Q: What surface of the target does this antibody cover?

A: The target is a MoaD/ThiS family protein from Myxococcia. The antibody Fv covers hydrophobic strands, a neighbouring loop with acidic residues, and the proline-containing tail. All structures and binding outcomes here are computed predictions, not laboratory measurements.

Q: These are the sequences, numbered sequentially along each chain rather than by an antibody scheme.

Target: MKIKVRLFGAFRNYGNGSLLEVELDPGATVAALREALRVHVKEPRLLSDSAFADETAVLIDAQVLRDGTTVAVLPPVCGG

Starting antibody: VH: EVQLVQSGAEVKKPGESLNISCKASGYSFTSSWIAWVRQLPGKGLEWMGIIYPGNSGTRYSPSFQGQVTISADKSISTAYLQWRSLKASDSAVYYCARFEMRLLSLDLWGRGTLVTVSS VL: QSVLTQPPSVSGAPGQRVTISCAGSSSNIGGFSFYYWYQQLPGTAPKLLIYGNSYRDSGVPDRFSGSKSGTSASLAITGLQAEDEADYYCQSVEYDSGLVIVFGTGTKVTVL

A model of the two together, with the target as the first chain:
Amino acid sequence: MKIKVRLFGAFRNYGNGSLLEVELDPGATVAALREALRVHVKEPRLLSDSAFADETAVLIDAQVLRDGTTVAVLPPVCGG
Amino acid sequence: EVQLVQSGAEVKKPGESLNISCKASGYSFTSSWIAWVRQLPGKGLEWMGIIYPGNSGTRYSPSFQGQVTISADKSISTAYLQWRSLKASDSAVYYCARFEMRLLSLDLWGRGTLVTVSS
Amino acid sequence: QSVLTQPPSVSGAPGQRVTISCAGSSSNIGGFSFYYWYQQLPGTAPKLLIYGNSYRDSGVPDRFSGSKSGTSASLAITGLQAEDEADYYCQSVEYDSGLVIVFGTGTKVTVL
């Protein structure tokens, strides 16, 4: 399944126009997406401390993702 | 145990300096922001500013910019709120709170530090 | 600068439902809006009740519920109990040039 990621703050330059598409196994969680993003950012500690959100909620790591979902990734470092 | 322990109550005179502290324990101090919140007697909560101890990045509320200094010492897991010159209008309770970035929430609060400034 | 307006007070008898509104400029977290609710019992520090619009924090009874509609948020307390008499604050976050936290004006809940 494919997840669309919107990158914010310190991560905004690691995608194509602050966007990234991540392929995950069906039934993968937010925790799996967080782990998969490690190869795309230089500061994995910031990723561990980052918020993941959609239009309706701030997402917890145990939440199961659906194909084609868009997830915002918000690191604790906003500038840069 | 996960907690924020604030320094004790202060009685000060106008013009004196003050440094109050907030010591974190039971979690990774550098992984979350620490916010400072003022509560004037009988009034609501006012956000003063926030620090990310991981890189000491700080952000102040416009009302408090230049009025206080927020800092952290990673080696002792402690955040600080400092005044160079207190005013009587600074009499309040000051809370520190952890801003849990994963949930974007103030999920852990200190018990507050009562500051009384009187001539 | 964002302002979140709450009614100064609401009251209800034990067992009734009360609702606290929170209206004003919305949070802008990644283009989304999220609201948080805190309870402050007399003489104590605030305590997180609701995060991310509608999630209850650990140990919060299910008679507390949060919701959002557009740029406003609401906290409902059903089955009102004497221990619910407290001040309640909504809170939003702005995420752009830095983290900015905005508290609502506060609501005193009185149990009759």
């Amino acid at each position: 399944m494919k997840i669309k990621v919107r990158l914010f703050g310190a991560f905004r330059n690691y995608g194509n126009g602050s966007l990234l598409e991540v392929e995950l196994d069906p039934g993968a969680t937010v925790a799996a997406l967080r782990e998969a993003l490690r190869v795309h950012v230089k500061e994995p500690r910031l990723l561990s401390d980052s918020a993941f959100a959609d239009e309706t909620a701030v997402l917890i790591d145990a939440q199961v993702l659906r194909d084609g979902t868009t997830v915002a990734v918000l690191p604790p470092v906003c500038g840069g | 145990e996960v907690q924020l322990v604030q320094s004790g109550a202060e009685v000060k005179k106008p013009g004196e300096s003050l440094n109050i502290s907030c010591k974190a324990s039971g979690y990774s101090f550098t992984s979350s922001w620490i916010a400072w919140v003022r509560q004037l007697p009988g009034k609501g909560l006012e956000w003063m500013g926030i620090i990310y101890p991981g890189n000491s990045g700080t952000r102040y509320s416009p009302s408090f910019q230049g009025q206080v200094t927020i800092s952290a010492d990673k080696s002792i897991s402690t955040a600080y709120l400092q005044w160079r010159s207190l005013k009587a209008s600074d009499s309040a309770v000051y809370y520190c709170a952890r801003f849990e970035m994963r949930l974007l929430s103030l999920d852990l609060w200190g018990r507050g530090t009562l500051v009384t400034v009187s001539s | 600068q964002s302002v979140l307006t709450q009614p100064p007070s609401v009251s209800g008898a034990p067992g009734q439902r009360v609702t606290i509104s929170c209206a004003g400029s919305s949070s802008n977290i990644g283009g989304f809006s999220f609201y948080y609710w805190y309870q402050q019992l007399p003489g104590t520090a605030p305590k997180l009740l609701i995060y991310g619009n509608s999630y209850r924090d650990s140990g919060v009874p299910d008679r507390f519920s949060g919701s959002k509609s557009g740029t406003s948020a609401s906290l409902a307390i059903t089955g009102l109990q004497a221990e619910d008499e407290a001040d309640y604050y909504c809170q939003s976050v702005e995420y752009d040039s830095g983290l900015v936290i905005v508290f609502g004006t506060g609501t005193k809940v009185t149990v009759l």

What happens with light-chain phenylalanine 32 to valine, in CDR-L1?

A: This design ranks worse than the start, which remains the working design. Phe32 lies against target Asp54 and Glu55, while valine reaches only Glu55, although light-chain Phe34 picks up target Thr56. A short side chain that branches near the backbone may fit this spot poorly.

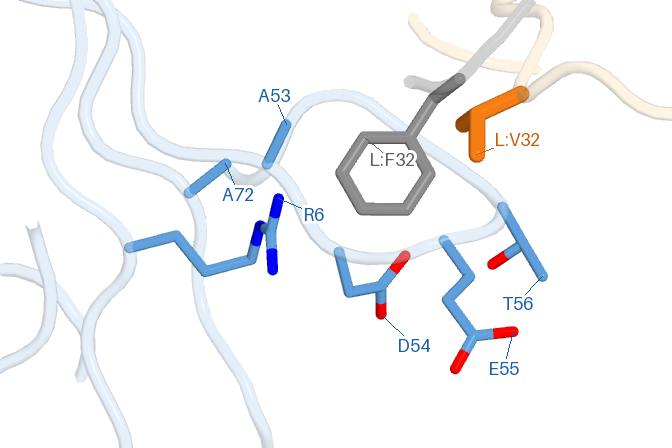
Light-chain phenylalanine 32 to valine, with the old side chain gray, the new one orange, and target residues including Asp54 and Glu55 blue. Dashes in these pictures mark polar contacts in a single prediction; the text goes by what most predictions agree on, which may be fewer bonds.

Q: And light-chain glycine 30 to asparagine with tyrosine 36 to glycine, both in CDR-L1?

A: Predicted affinity is about unchanged, so neither is kept. Position 30 trades a backbone hydrogen bond to target Arg6 for packing against Phe8, and position 36 loses a marginal contact with Val58. Heavy-chain Leu104 and light-chain Tyr55 now engage target Val58, so gains may offset losses.

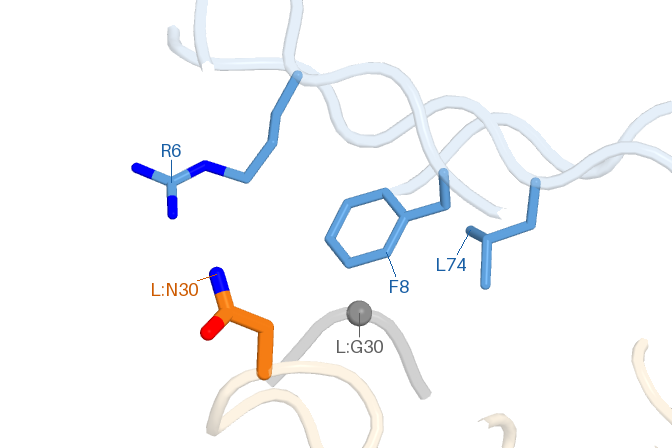
Light-chain glycine 30 to asparagine, near target Arg6, Phe8 and Leu74.

Q: What about heavy-chain tyrosine 52 to phenylalanine, in CDR-H2?

A: It ranks about the same, and tyrosine stays. Tyr52 rests against target Pro76 and Val77, whereas phenylalanine makes no lasting contact. That packing seems to contribute little.

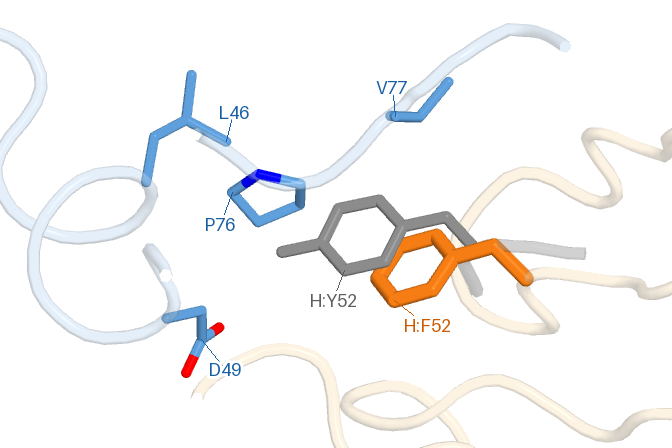
Heavy-chain tyrosine 52 to phenylalanine, near target Pro76 and Val77.

Q: How does light-chain tyrosine 95 to tryptophan, in CDR-L3, fare?

A: It is predicted to weaken binding. Tyr95 sits against target Phe8, Leu74, Pro75 and Cys78 and hydrogen bonds to the Pro75 backbone. Tryptophan keeps Leu74 and Pro75 and adds Val77, but loses Phe8, Cys78 and the hydrogen bond. The larger ring apparently cannot replace a well-placed phenol.

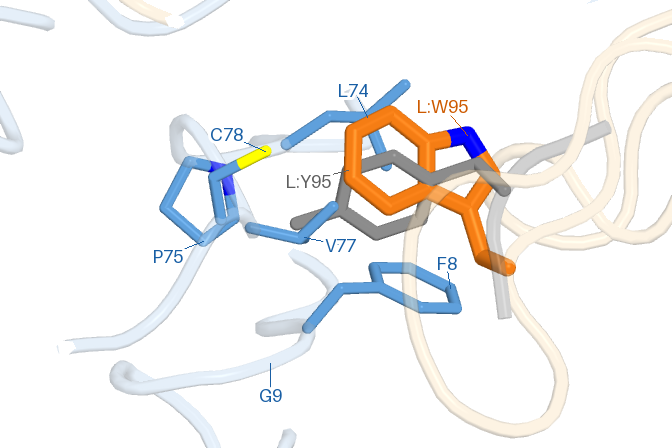
Light-chain tyrosine 95 to tryptophan, among target Phe8, Leu74, Pro75 and Val77.

Q: What comes of light-chain phenylalanine 32 to leucine with phenylalanine 34 to aspartate, in CDR-L1?

A: The design ranks worse. Phe32 had covered target Asp54 and Glu55, and Phe34 had covered Ala53, Ala57 and Val58, but the variant cannot be placed reliably. A carboxylate plausibly suits neither that hydrophobic patch nor its acidic neighbours, though the pair does not isolate it.

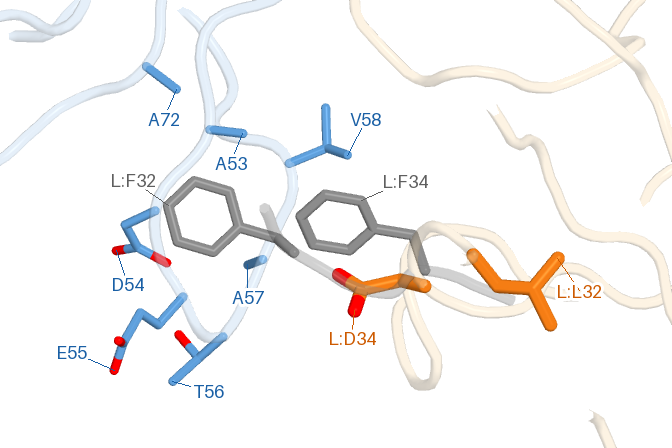
Light-chain phenylalanine 32 to leucine and phenylalanine 34 to aspartate, overlaid on the earlier pose near target Asp54, Glu55 and Val58.

Q: And light-chain glycine 52 to leucine in CDR-L2, with serine 97 to glycine in CDR-L3?

A: Predicted affinity decreases sharply. Gly52 had grazed target Val58, Ser97 had no regular partner, and the new binding geometry is uncertain. Leucine might crowd the interface, or glycine might loosen CDR-L3, but the contacts cannot say.

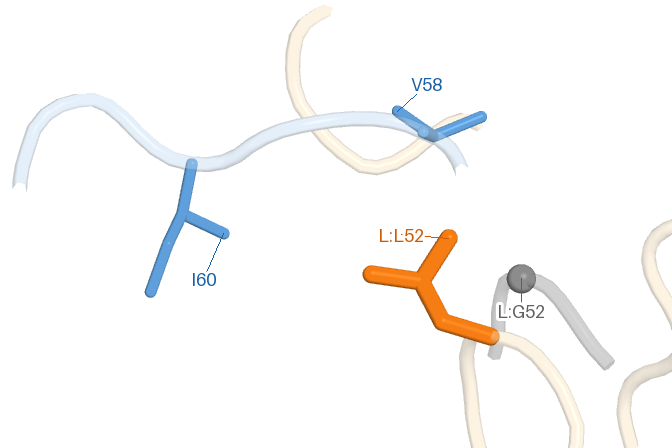
Light-chain glycine 52 to leucine, beside target Val58 and Ile60.

Q: What about heavy-chain tyrosine 52 to leucine with light-chain tyrosine 95 to phenylalanine?

A: Together they are predicted to weaken binding. Leu52 loses contact with target Pro76 and Val77. Phe95 touches target Leu74 and Val77, but leaves Phe8 and has no hydroxyl for the Pro75 backbone. Losing the position 52 contacts cost little earlier, which points tentatively to position 95.

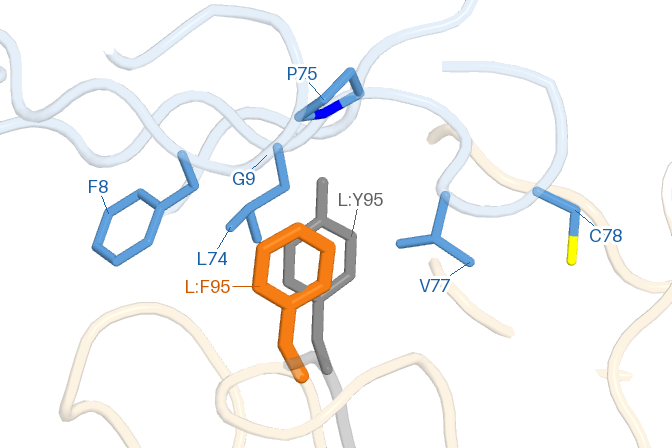
Light-chain tyrosine 95 to phenylalanine, near target Phe8, Leu74 and Pro75.

Q: What does heavy-chain methionine 101 to tryptophan do in CDR-H3?

A: It ranks better and becomes the working design. Methionine lay against target Leu74 and Pro76. Tryptophan spreads across Ser50, Pro75, Pro76 and Val77 and hydrogen bonds to the Leu74 backbone. The indole offers a broad face for proline rings and an NH for a backbone carbonyl, which likely explains the gain. Nearby, heavy-chain Trp33 gains target Cys78, while heavy-chain Tyr52 leaves Pro76.

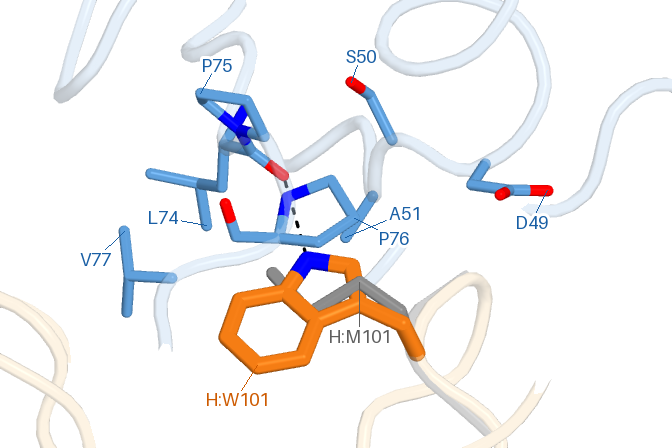
Heavy-chain methionine 101 to tryptophan, with target Ser50, Leu74, Pro75, Pro76 and Val77.

Q: With Trp101 in place, how does heavy-chain isoleucine 50 to valine, in CDR-H2, compare?

A: Predicted affinity decreases. Ile50 only brushes target Cys78, and the shorter valine has no stable contact. So small a difference hardly explains the result, though isoleucine may help support the surrounding loops.

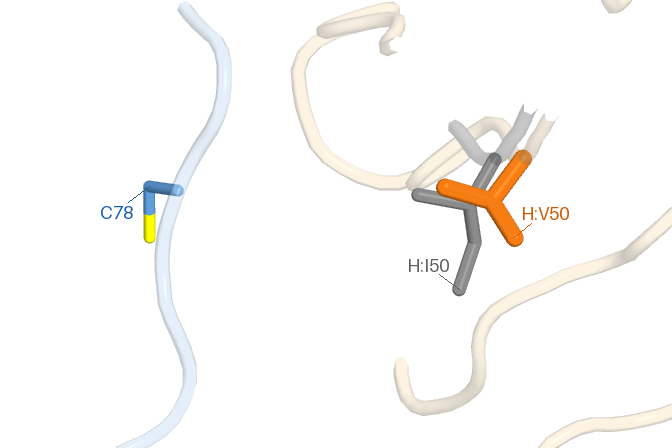
Heavy-chain isoleucine 50 to valine, near target Cys78.

Q: And light-chain phenylalanine 32 to tyrosine, with tyrosine 51 to alanine in that chain's framework?

A: This ranks worse. Position 32 moves from target Asp54, Glu55 and Ala72 to Phe8, and position 51 skims Val58 instead of Ile60. Despite new contacts nearby, hydrogen bonds disappear between light-chain Asn53 and the target Thr56 backbone, and between light-chain Tyr55 and target Gln63. Either mutation could be responsible.

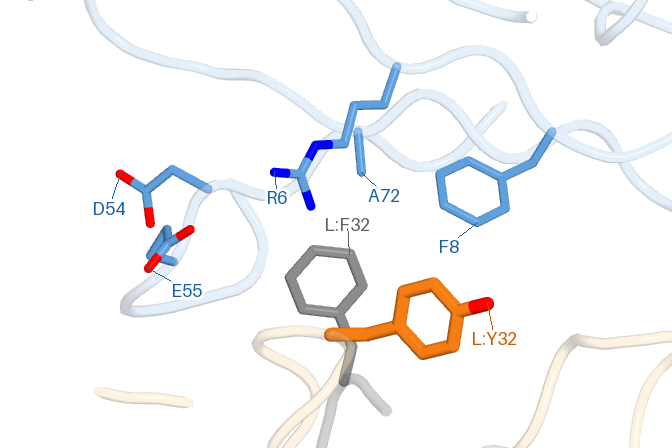
Light-chain phenylalanine 32 to tyrosine, near target Phe8, Asp54, Glu55 and Ala72.

Q: What about heavy-chain glycine 57 to tyrosine with threonine 58 to asparagine, in CDR-H2?

A: The ranking hardly moves, and neither is carried forward. Both original residues just reach the target's tail. Tyr57 settles against target Cys78, while Asn58 has no persistent partner and heavy-chain Trp33 loses Cys78. The new ring may merely replace an existing contact.

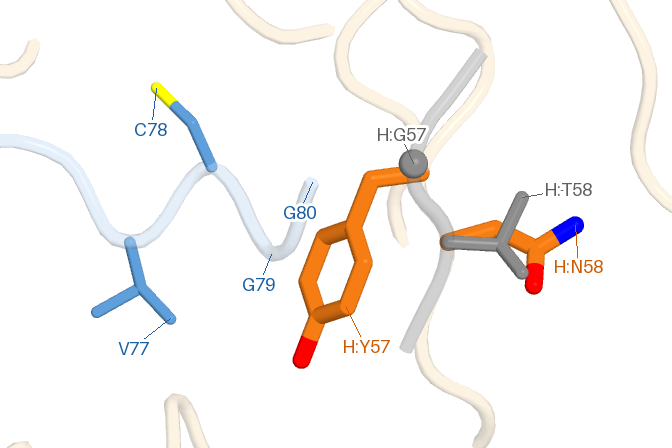
Heavy-chain glycine 57 to tyrosine and threonine 58 to asparagine, beside target Val77 through Gly80.

Q: How does light-chain tyrosine 95 to arginine compare?

A: It is predicted to weaken binding greatly. Tyrosine's packing against target Phe8, Leu74 and Val77 vanishes, along with its hydrogen bond to Pro75, and arginine finds no steady replacement. A flexible, charged side chain is probably a poor match for this nonpolar patch.

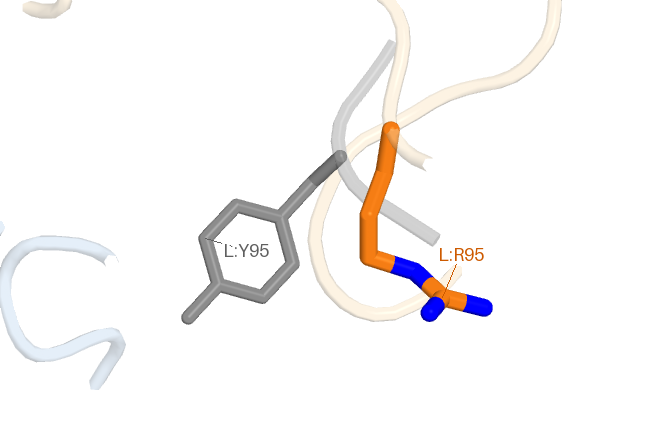
Light-chain tyrosine 95 to arginine, with the old binder overlaid on the new pose and no target residue close enough to draw.

Q: And heavy-chain leucine 104 to tyrosine in CDR-H3, with light-chain glycine 98 to isoleucine in CDR-L3?

A: That design ranks far worse. Leu104 had rested on target Ala51, Gly98 had no consistent contact, and no dependable pose emerges for the variant. Tyrosine may be too bulky, or isoleucine may distort its loop.

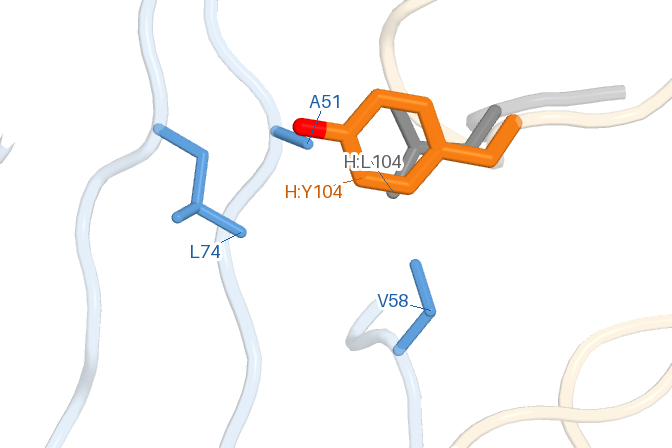
Heavy-chain leucine 104 to tyrosine, near target Ala51, Val58 and Leu74.

Q: What happens with heavy-chain tryptophan 101 to tyrosine?

A: Predicted affinity decreases steeply. Tyrosine still meets target Pro75 and Pro76, but loses Ser50 and Val77, and its hydrogen bond goes to the backbone of Pro75 instead of Leu74. Aromatic character alone seems insufficient, suggesting that the indole's breadth and donor position matter.

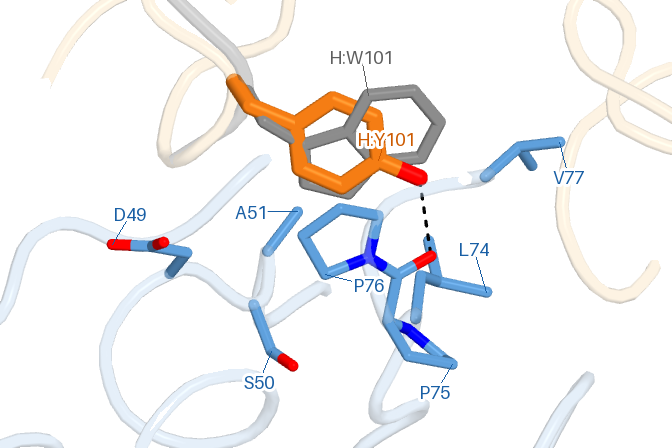
Heavy-chain tryptophan 101 to tyrosine, with target Ser50 and Leu74 through Val77.

Q: What about heavy-chain isoleucine 51 to tryptophan in CDR-H2, with leucine 104 to arginine in CDR-H3?

A: The pair ranks far worse. Ile51 had only a glancing contact with target Cys78, and Leu104 covered Ala51. The new pose is too uncertain to read. Charge against a nonpolar surface and extra bulk in CDR-H2 are both plausible causes.

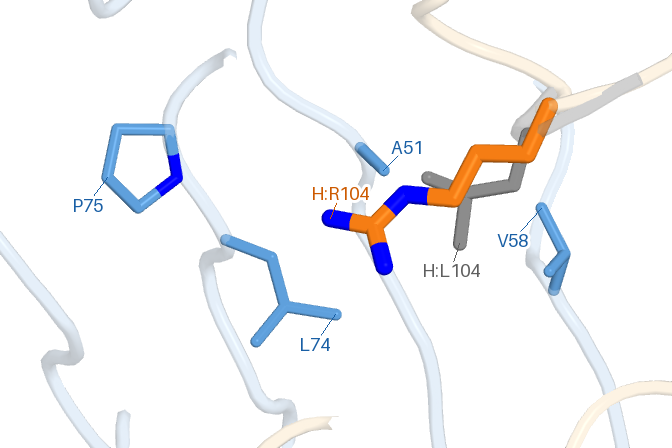
Heavy-chain leucine 104 to arginine, near target Ala51, Val58 and Leu74.

Q: And light-chain phenylalanine 32 to leucine on its own?

A: Predicted binding is essentially level, so phenylalanine stays. Leucine keeps target Glu55 and gives up Asp54 and Ala72. Valine also kept only Glu55 yet ranked worse in the starting background, so contacts do not explain the difference. This result also makes light-chain Asp34 the likelier culprit in the earlier pair containing Leu32.

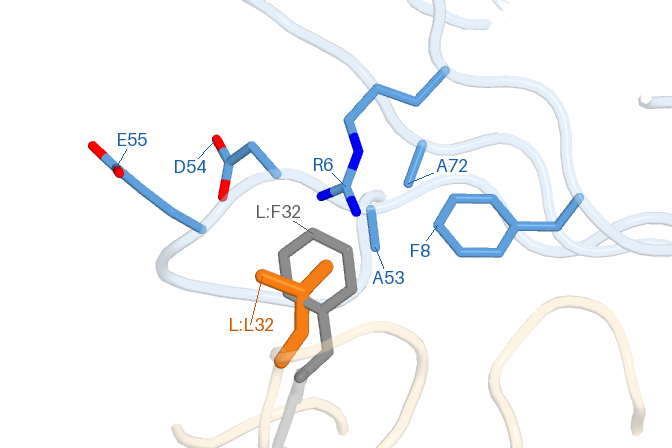
Light-chain phenylalanine 32 to leucine, beside target Asp54, Glu55 and Ala72.

Q: How about light-chain phenylalanine 34 to leucine in CDR-L1, with tyrosine 55 to histidine in CDR-L2?

A: The pair is predicted to strengthen binding, and both join the working design. Leu34 keeps target Ala57 and Val58 but releases Ala53. His55 gives up tyrosine's hydrogen bond to target Gln63, instead packing against Val58 and bonding to its backbone. Light-chain Tyr51 also closes onto Val58, and light-chain Gly52 forms a backbone-to-backbone hydrogen bond with it. Smaller side chains may let this target loop sit closer, though neither mutation can be credited alone.

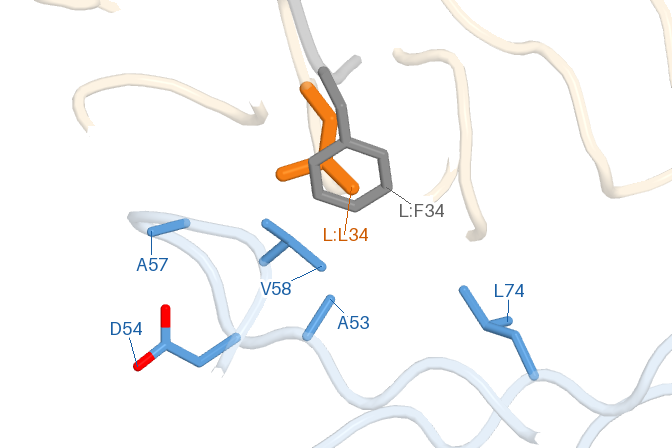
Light-chain phenylalanine 34 to leucine, near target Ala53, Ala57 and Val58.

Q: Which design is best overall?

A: The one combining heavy-chain methionine 101 to tryptophan with light-chain phenylalanine 34 to leucine and tyrosine 55 to histidine. It ranks far better than the start, and its interface is predicted with confidence.

Final antibody: VH: EVQLVQSGAEVKKPGESLNISCKASGYSFTSSWIAWVRQLPGKGLEWMGIIYPGNSGTRYSPSFQGQVTISADKSISTAYLQWRSLKASDSAVYYCARFEWRLLSLDLWGRGTLVTVSS VL: QSVLTQPPSVSGAPGQRVTISCAGSSSNIGGFSLYYWYQQLPGTAPKLLIYGNSHRDSGVPDRFSGSKSGTSASLAITGLQAEDEADYYCQSVEYDSGLVIVFGTGTKVTVL

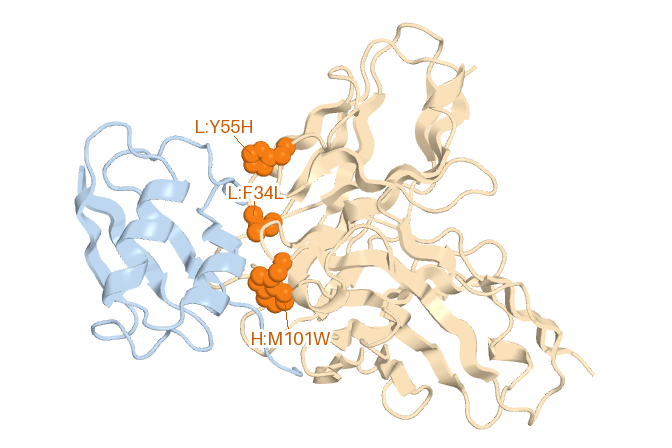
The whole final complex, with the target pale blue, the antibody pale orange, and side chains that differ from the start as orange spheres.

Q: What does this target want from a binder?

A: The predictions favor hydrophobic packing paired with hydrogen bonds to exposed backbone. Along target Leu74 to Val77, that means tryptophan at heavy-chain 101 and tyrosine at light-chain 95. Around target Val58, they favor light-chain Leu34 and His55 together, with Tyr51 and Gly52 alongside. Light-chain 32 accepts phenylalanine or leucine, and heavy-chain Leu104 covers target Ala51. Heavy-chain Arg102 forms a salt bridge with target Asp61, though no mutation tests its worth.

The predictions disfavor replacing heavy-chain Trp101 or light-chain Tyr95, even with another aromatic, and shortening light-chain 32 or heavy-chain 50 to valine. They also disfavor charge against the nonpolar patches, most clearly at light-chain 95. Charge at light-chain 34 or heavy-chain 104, and bulk at light-chain 52 or heavy-chain 104, look risky too, although that evidence comes only from paired mutations.